The starting design is an antibody Fv set against a phosphopantetheine-binding protein from Halobacteria.

Target sequence: MAESVSDTIQNIIATVTRVDTDEFDGDTHFQDDLDVASLQIVEIAELTIQEVDGVVEIPDDDLVELETVADFTAYVEERAEPKAAN

Starting design: VH: QVQLLESGGKLVKPGGSLRLSCAASGFTFDEYGMIWIRQAPGKGLEWISYIGAGGKRTIYADSLMGRFTISRDNAKNSLYLQMNSLRTEDTAVYYCARDFDFRGPLSGDDGEYGHWGQGTLVTVSS VL: DIVMTQSPLSLPVTPGEPASISCRSSQSLQLSDNLQYLEWYLQKPGQSPQLLIYLASNRLSGVPDRFSGSGSGTDFTLKISRVEAEDAGVYYCMQSIKLPLTFGGGTKVEIK

Here is the predicted structure of the unmutated complex.
């Protein structure tokens, strides 16, 4: 079982986009490389909010600026709560 | 409400070609990936192809051996399956379906996830 | 590919009695998001398959509450608490975690 925030995000992306986790990396673009629509990007964000502690919202204005897997992952990691106490 | 209508199924001879269409309505077609699934008479279900929302990514079941091509025309809300080099084992009802939106029923969306068309029968026989 | 195995293949049932259908997968259908990527469909005679349960346990809107899904990992169950005549048909489980999407072999529920 993957435990990291990054692993959780990768699994969510893979499931929504139908791309295996070994078929993309941080440089991968959601629209140009994964062929996803805006609704799918919103779906990734909503699942991430559900599954990652400390991430309570991803405003649409922020979301439209997250073009790559690395952009999204870094945004989430900056806001995620540590698994250790505090 | 989501509607998907397959058409184009008919009797063809082995080695022939056929193009199936799927007309979509009741949802924003270009926001979803689409899939084809088939069911041979009296048999179970087999996924055969996927196409991404923008029509850029396509994925096929290995069993098709490169004989089928999925495509879409988002301006016409239409999905297509071009079938070449048809074989008797391709005889089946072909369904189109919207790919899964894991957010849909959980988020209170329109409740139409998991909706398949009524299917179109392709018979490959000499 | 993930192999989906259903049992039983045929399930005759008396109206008003419960029914239980098992589905097992060759790999876990749970990811680190803790969701179970397993769906149940009913195909009534002459119809296309209709979704009943998504993500193992969630009933699609409009599906009667006599249908319930449970399970995790590789072992899943669909239960019908009191079978009605309209429940007859072939039930399929499907994994939605990865392509190729794969289905169980089906369970034919017949009303005696």

Numbering is sequential along each chain. Binder residues are marked VH or VL, and unmarked residues belong to the target. All structures and binding changes here are computed predictions, not observations.

The CDR-H2 backbone cradles Asp35, while VH Lys56 and VH Asp99 form salt bridges with Asp32 and Arg18, respectively. CDR-H1 and CDR-H3 meet Leu39, and CDR-L1 lies along Asn11, Thr15 and Glu51. Each trial edits the parent sequence, meaning the best design so far.

## Trial 1

VH Ala53 makes a backbone hydrogen bond with Asp35, and VH Ser107 grazes Glu46. What does VH A53V/S107N do to binding?

Result: It greatly impairs predicted binding, leaving no reliable pose. Branched valine may crowd the loop, though neither edit is tested alone.

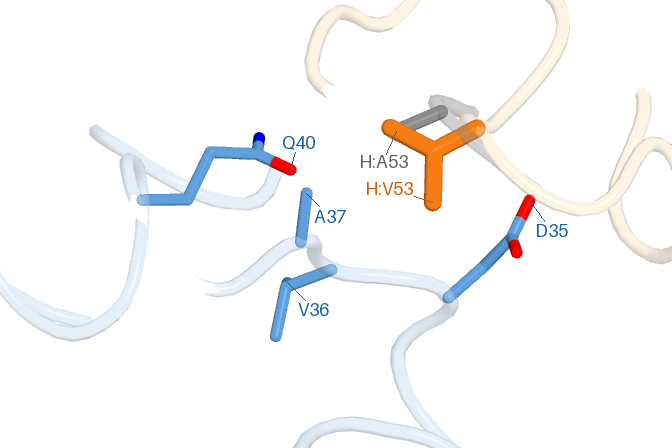
VH A53V overlaid on the parent pose, with the old side chain gray, the new orange, and target Asp35 and Ala37 blue. In every panel, a dashed line is a polar contact in that particular model; the discussion ignores those that don't recur across predictions.

## Trial 2

VH Lys56 pairs with Asp32, and VL Ile97 brushes Thr15 and Arg18. Should we expect VH K56R/VL I97V to change binding?

Result: Yes, the prediction is much worse. Both edits are conservative, and without a dependable pose the loss goes unexplained.

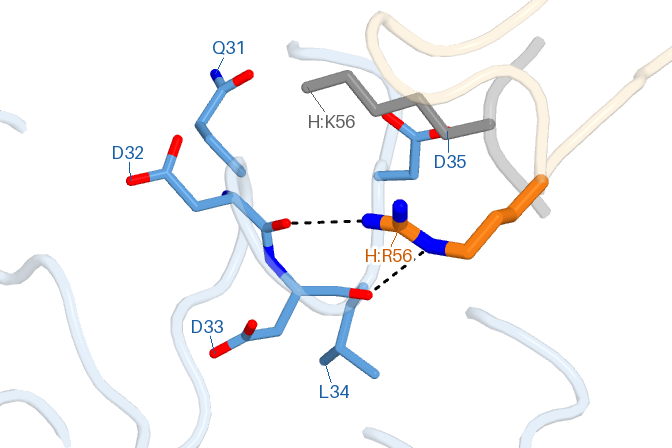
VH K56R beside Asp32 and Asp35.

## Trial 3

VH Gly55 and VH Arg57 hydrogen-bond to Asp35, and the arginine also bonds to the Thr17 and Arg18 backbone. Does VH G55F/R57Y weaken the interaction?

Result: Yes, the modelled interaction weakens sharply, with no trustworthy pose. Two aromatic rings may fit this polar turn poorly.

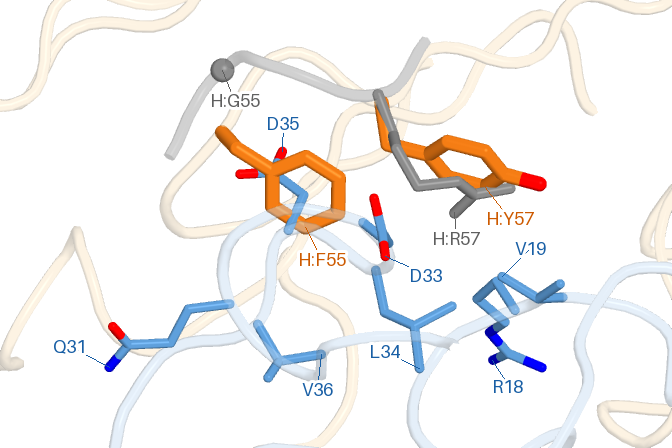
VH G55F/R57Y near Arg18, Val19 and Asp35.

## Trial 4

VH Tyr32 rests on Leu39, and VH Asp99 pairs with Arg18. What does VH Y32K/D99N do to binding?

Result: It severely impairs predicted binding, and the binder's placement becomes uncertain. Neutralizing the partner of Arg18 is a plausible cause, as is removing the ring from Leu39.

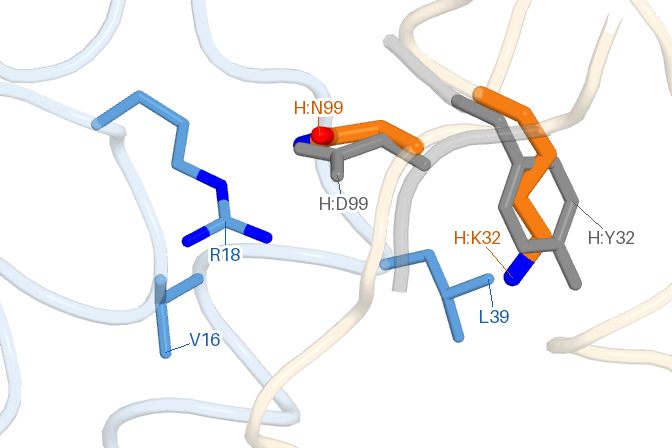
VH Y32K/D99N with Arg18 and Leu39.

## Trial 5

VH Lys56 pairs with Asp32, while VH Asp101 sits near the like-charged Glu43. Should we expect VH K56N/D101R to leave binding intact?

Result: No, predicted binding worsens, and no clear pose emerges. Losing the salt bridge may outweigh any relief from repulsion.

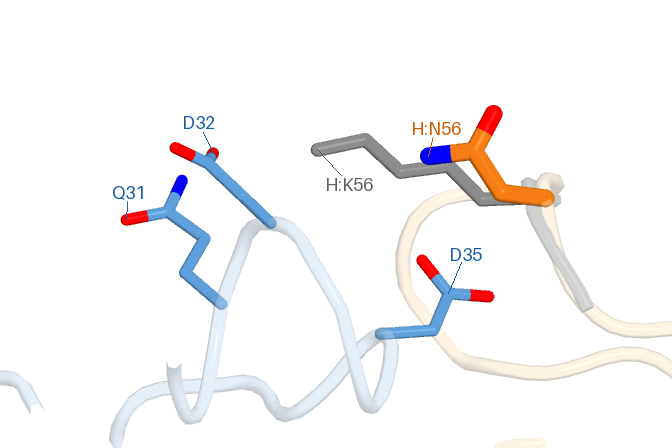
VH K56N beside Asp32 and Asp35.

## Trial 6

VL Ser32 hydrogen-bonds to Asn11, and the VL Ser96 backbone to Arg18. Does VL S32P/S96D weaken the interaction?

Result: No, the computed interaction is essentially unaffected, and the parent sequence stays. Proline touches Glu3 and aspartate forms a salt bridge with Arg18, perhaps offsetting the lost bonds.

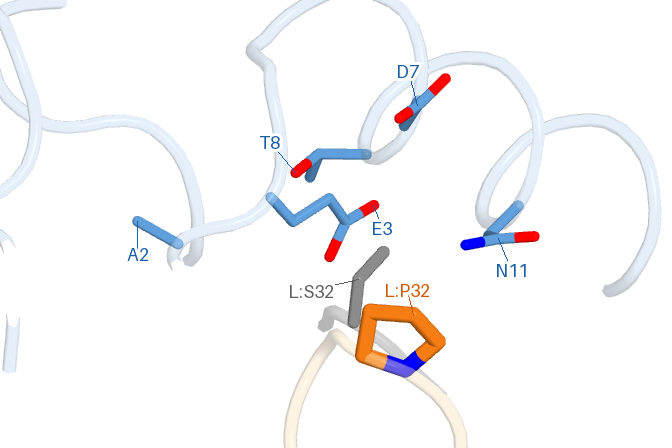
VL S32P near Glu3 and Asn11.

## Trial 7

The VH Gly54 backbone bonds to Asp35, and VL Leu31 leans on Asn11. What does VH G54N/VL L31D do to binding?

Result: It enhances predicted binding, and both edits are kept. Asparagine retains the backbone bond, touches Gln31, and adds hydrogen bonds to Asp35 and the Val36 backbone. VL Asp31 bonds to Thr15. This richer polar network probably outweighs a few contacts lost elsewhere.

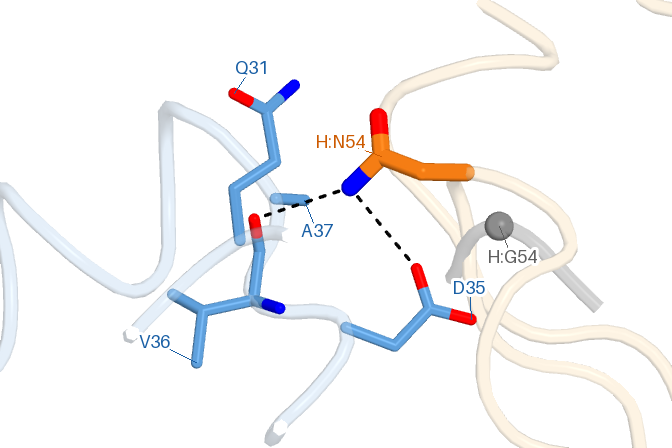
VH G54N with Gln31, Asp35 and Val36.

## Trial 8

VH Phe102 now lies against Thr15, Val16, Glu43 and Leu47, and VH Arg103 skims the last two. Should we expect VH F102K/R103I to change binding?

Result: Yes, for the worse, in the model. Lysine bonds to Thr15 and Glu43, and isoleucine touches Glu43. The likely cost is losing the ring that covers hydrophobic Val16 and Leu47.

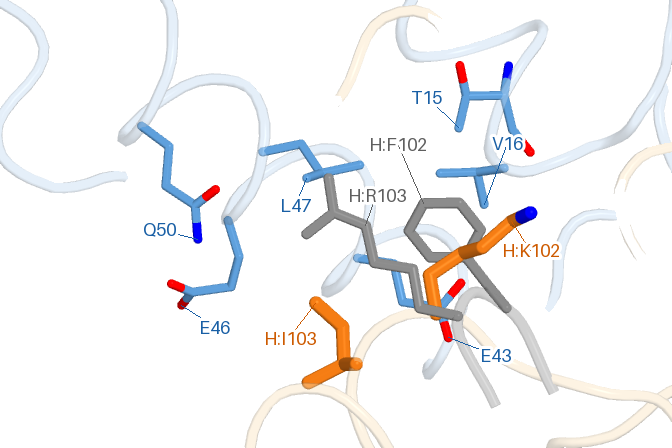
VH F102K/R103I among Thr15, Val16, Glu43 and Leu47.

## Trial 9

VH Lys56 contacts Asp32 and Asp35, while VL Ser96 now only grazes Arg18. Does VH K56G/VL S96I weaken the interaction?

Result: Yes, a large weakening is predicted. Glycine keeps the backbone bond to Asp35 and isoleucine makes one to Arg18, so the missing Asp32 salt bridge is the leading suspect.

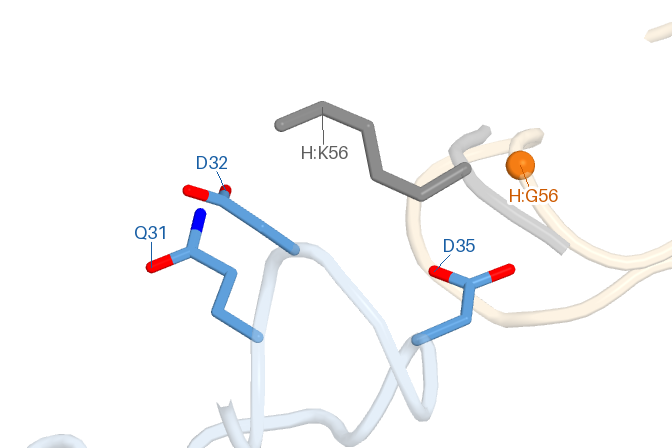
VH K56G beside Asp32 and Asp35.

## Trial 10

VH Arg103 lightly touches Glu43 and Leu47, as VL Ser96 does Arg18. What does VH R103P/VL S96D do to binding?

Result: It strongly impairs modelled binding. Proline brushes Val16 and Glu43, and the aspartate backbone bonds to Arg18. These contacts do not explain the drop, but proline may strain CDR-H3.

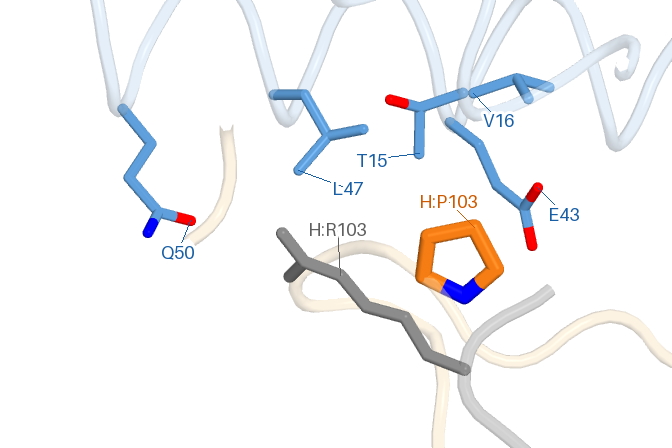
VH R103P near Val16, Glu43 and Leu47.

## Trial 11

VH Ala53 rests on Ala37, and VH Asp101 has no lasting contact. Should we expect VH A53P/D101L to change binding?

Result: Yes, predicted binding improves, and both edits enter the parent sequence. Proline fits against Asp35 and Ala37, and leucine against Leu39 and Gln40. Proline may steady its turn, while leucine probably suits the hydrophobic Leu39 better than an acid does.

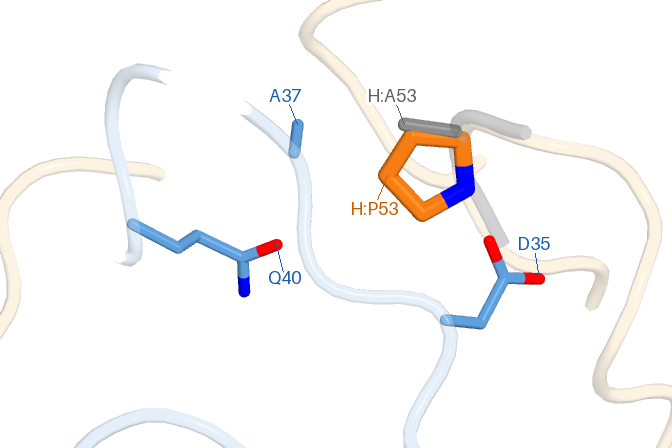
VH A53P with Asp35 and Ala37.

## Trial 12

VH Gly33 makes no stable contact, and VL Asp33 just reaches Thr15. Does VH G33F/VL D33I weaken the interaction?

Result: Yes, the computed interaction is far weaker. The binder adopts a different pose, with phenylalanine on Val42, Glu43 and Glu46 and isoleucine on Arg18 and Val19. The original arrangement may lack room for the ring.

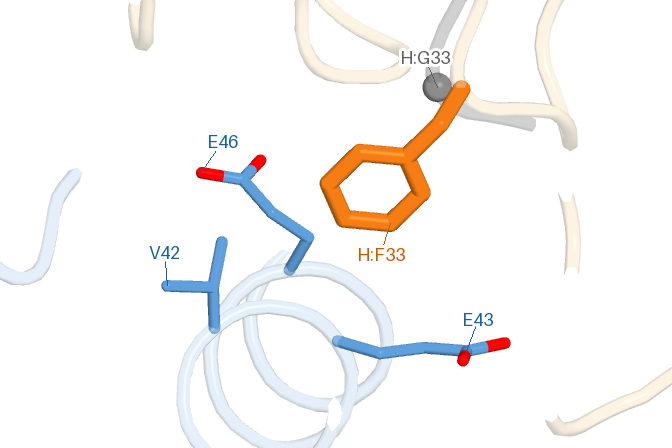
VH G33F with Val42, Glu43 and Glu46.

## Trial 13

VH Gly52 skims Asp35, and VL Ser32 now hydrogen-bonds to Thr15. What does VH G52T/VL S32F do to binding?

Result: It greatly impairs predicted binding, with no convincing pose. Threonine may crowd the loop around Asp35, although the edits are not separated.

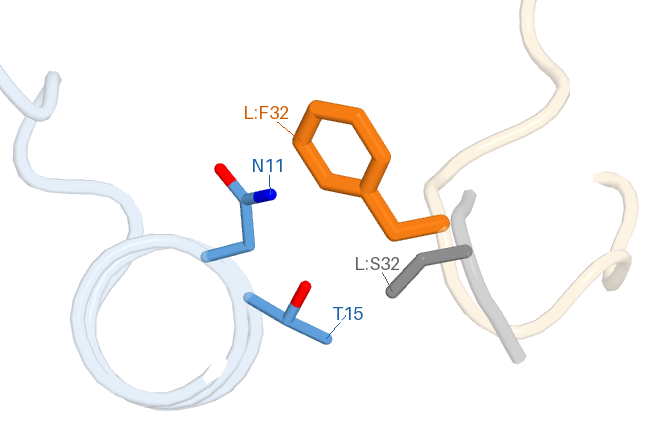
VL S32F near Asn11 and Thr15.

## Trial 14

VH Lys56 still pairs with Asp32, and VL Ile97 brushes Arg18. Should we expect VH K56G/VL I97V to leave binding intact?

Result: No, modelled binding is much worse, and the pose shifts. Valine keeps the faint Arg18 contact and glycine the Asp35 backbone bond, which again suggests that the lost salt bridge matters.

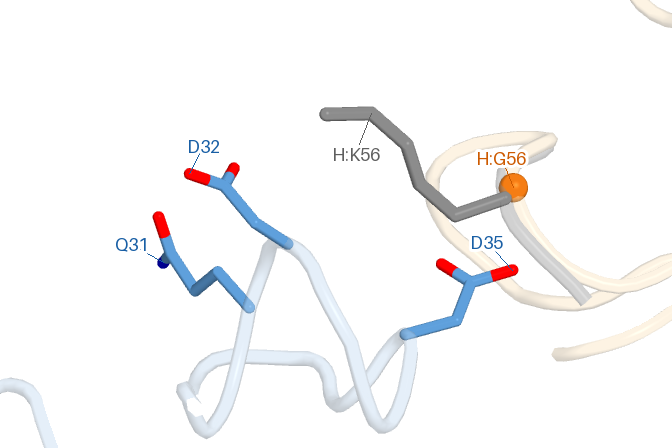
VH K56G with Gln31, Asp32 and Asp35.

## Trial 15

VL Ser32 bonds to Thr15, which VL Asp33 only grazes. Does VL S32F/D33I weaken the interaction?

Result: No, the predicted interaction tightens, and both edits carry forward. Phenylalanine covers Asn11, Ile12 and Glu51, isoleucine meets Glu51, and VH Phe102 settles onto Thr15, Val16 and Leu47. Broader nonpolar packing probably helps. In hindsight, the glycine replacements are the likelier causes of the losses in trials 12 and 13.

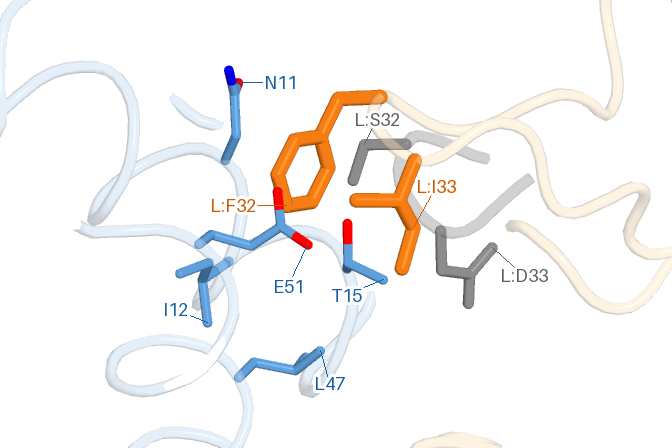
VL S32F/D33I with Asn11, Ile12 and Glu51.

## Trial 16

VH Glu31 hydrogen-bonds to the Ser38 and Leu39 backbone, and VL Leu99 lies against Arg18. What does VH E31K/VL L99D do to binding?

Result: It impairs computed binding, although aspartate gains a salt bridge with Arg18. Lysine merely brushes Ala37 and Ser38. Glutamate probably caps the start of that helix by accepting hydrogen bonds, which a lysine side chain cannot do.

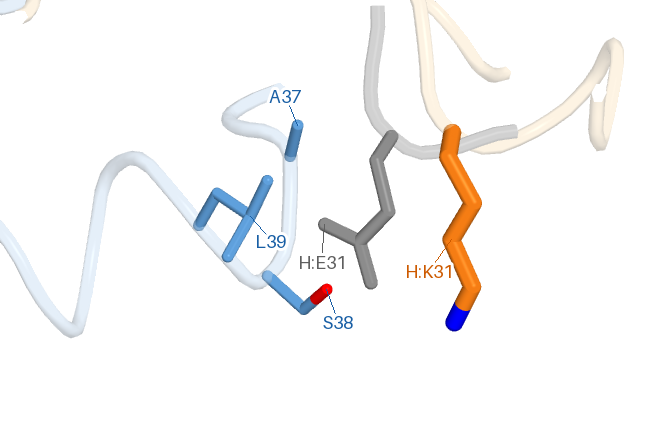
VH E31K beside Ala37, Ser38 and Leu39.

## Trial 17

VH Asp99 pairs with Arg18, and VL Phe32 covers Asn11, Ile12 and Glu51. Should we expect VH D99Q/VL F32S to change binding?

Result: Yes, predicted binding falls steeply, and the pose moves. Glutamine finds no steady partner, and serine touches only Asn11. The lost charge pair and reduced packing may both contribute.

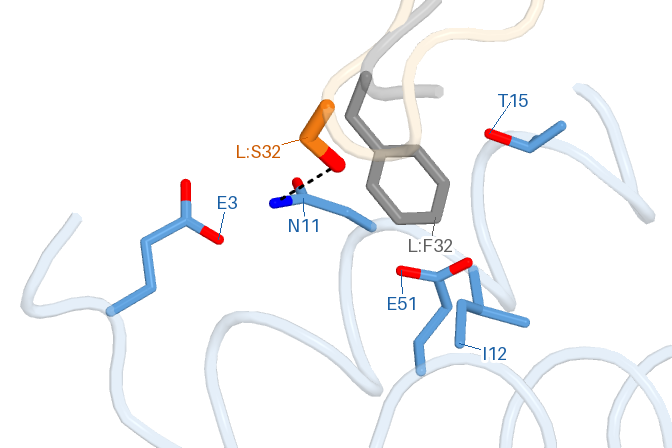
VL F32S near Asn11, Ile12 and Glu51.

## Trial 18

The VH Gly55 backbone bonds to Asp35, and VH Ser107 has no regular partner. Does VH G55D/S107T weaken the interaction?

Result: No, the modelled interaction is about the same, and the parent sequence stays. Aspartate keeps the backbone bond and threonine remains unengaged, suggesting that these side chains matter little.

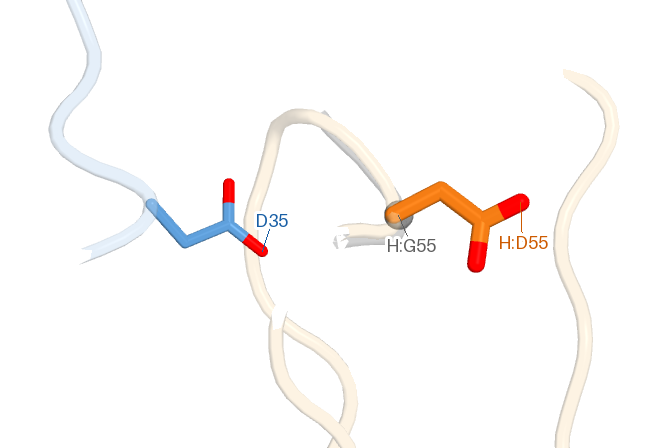
VH G55D beside Asp35.

## What the target wants

The best design comes from trial 15 and carries VH A53P/G54N/D101L and VL L31D/S32F/D33I. It is predicted to bind far better than the starting design, with a confidently modelled interface.

Final design: VH: QVQLLESGGKLVKPGGSLRLSCAASGFTFDEYGMIWIRQAPGKGLEWISYIGPNGKRTIYADSLMGRFTISRDNAKNSLYLQMNSLRTEDTAVYYCARDFLFRGPLSGDDGEYGHWGQGTLVTVSS VL: DIVMTQSPLSLPVTPGEPASISCRSSQSLQDFINLQYLEWYLQKPGQSPQLLIYLASNRLSGVPDRFSGSGSGTDFTLKISRVEAEDAGVYYCMQSIKLPLTFGGGTKVEIK

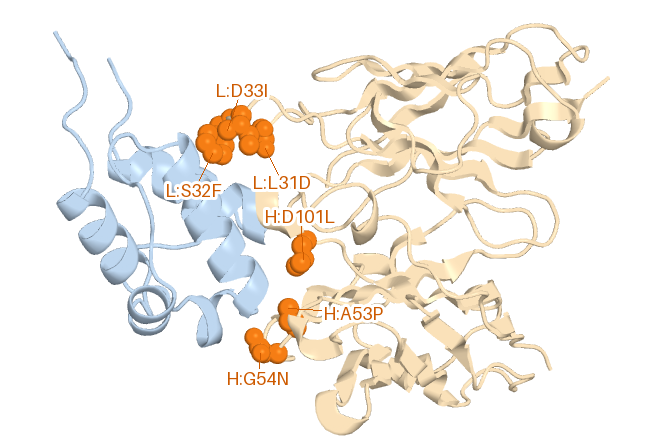
The final complex, with the target pale blue, the binder pale orange and the changed side chains as orange spheres.

The predictions favor a polar grip on Asp35 from the backbone of VH 52 and VH 54 to 57, with proline at VH 53 and asparagine at VH 54. Around it, they favor keeping VH Lys56 for Asp32, VH Arg57 for the Thr17 backbone, VH Asp99 for Arg18, and VH Glu31 for the Ser38 and Leu39 backbone. On the helices they favor nonpolar side chains: VH Leu101 on Leu39, VH Phe102 on Val16 and Leu47, VL Phe32 on Ile12, and VL Ile33 against Glu51.

They disfavor enlarging VH Gly33 or VH Gly52, replacing VH Lys56 even with arginine, removing the acid at VH 31 or VH 99, and putting lysine at VH 102 or proline at VH 103. Because every trial pairs two edits, each single-position preference remains an inference.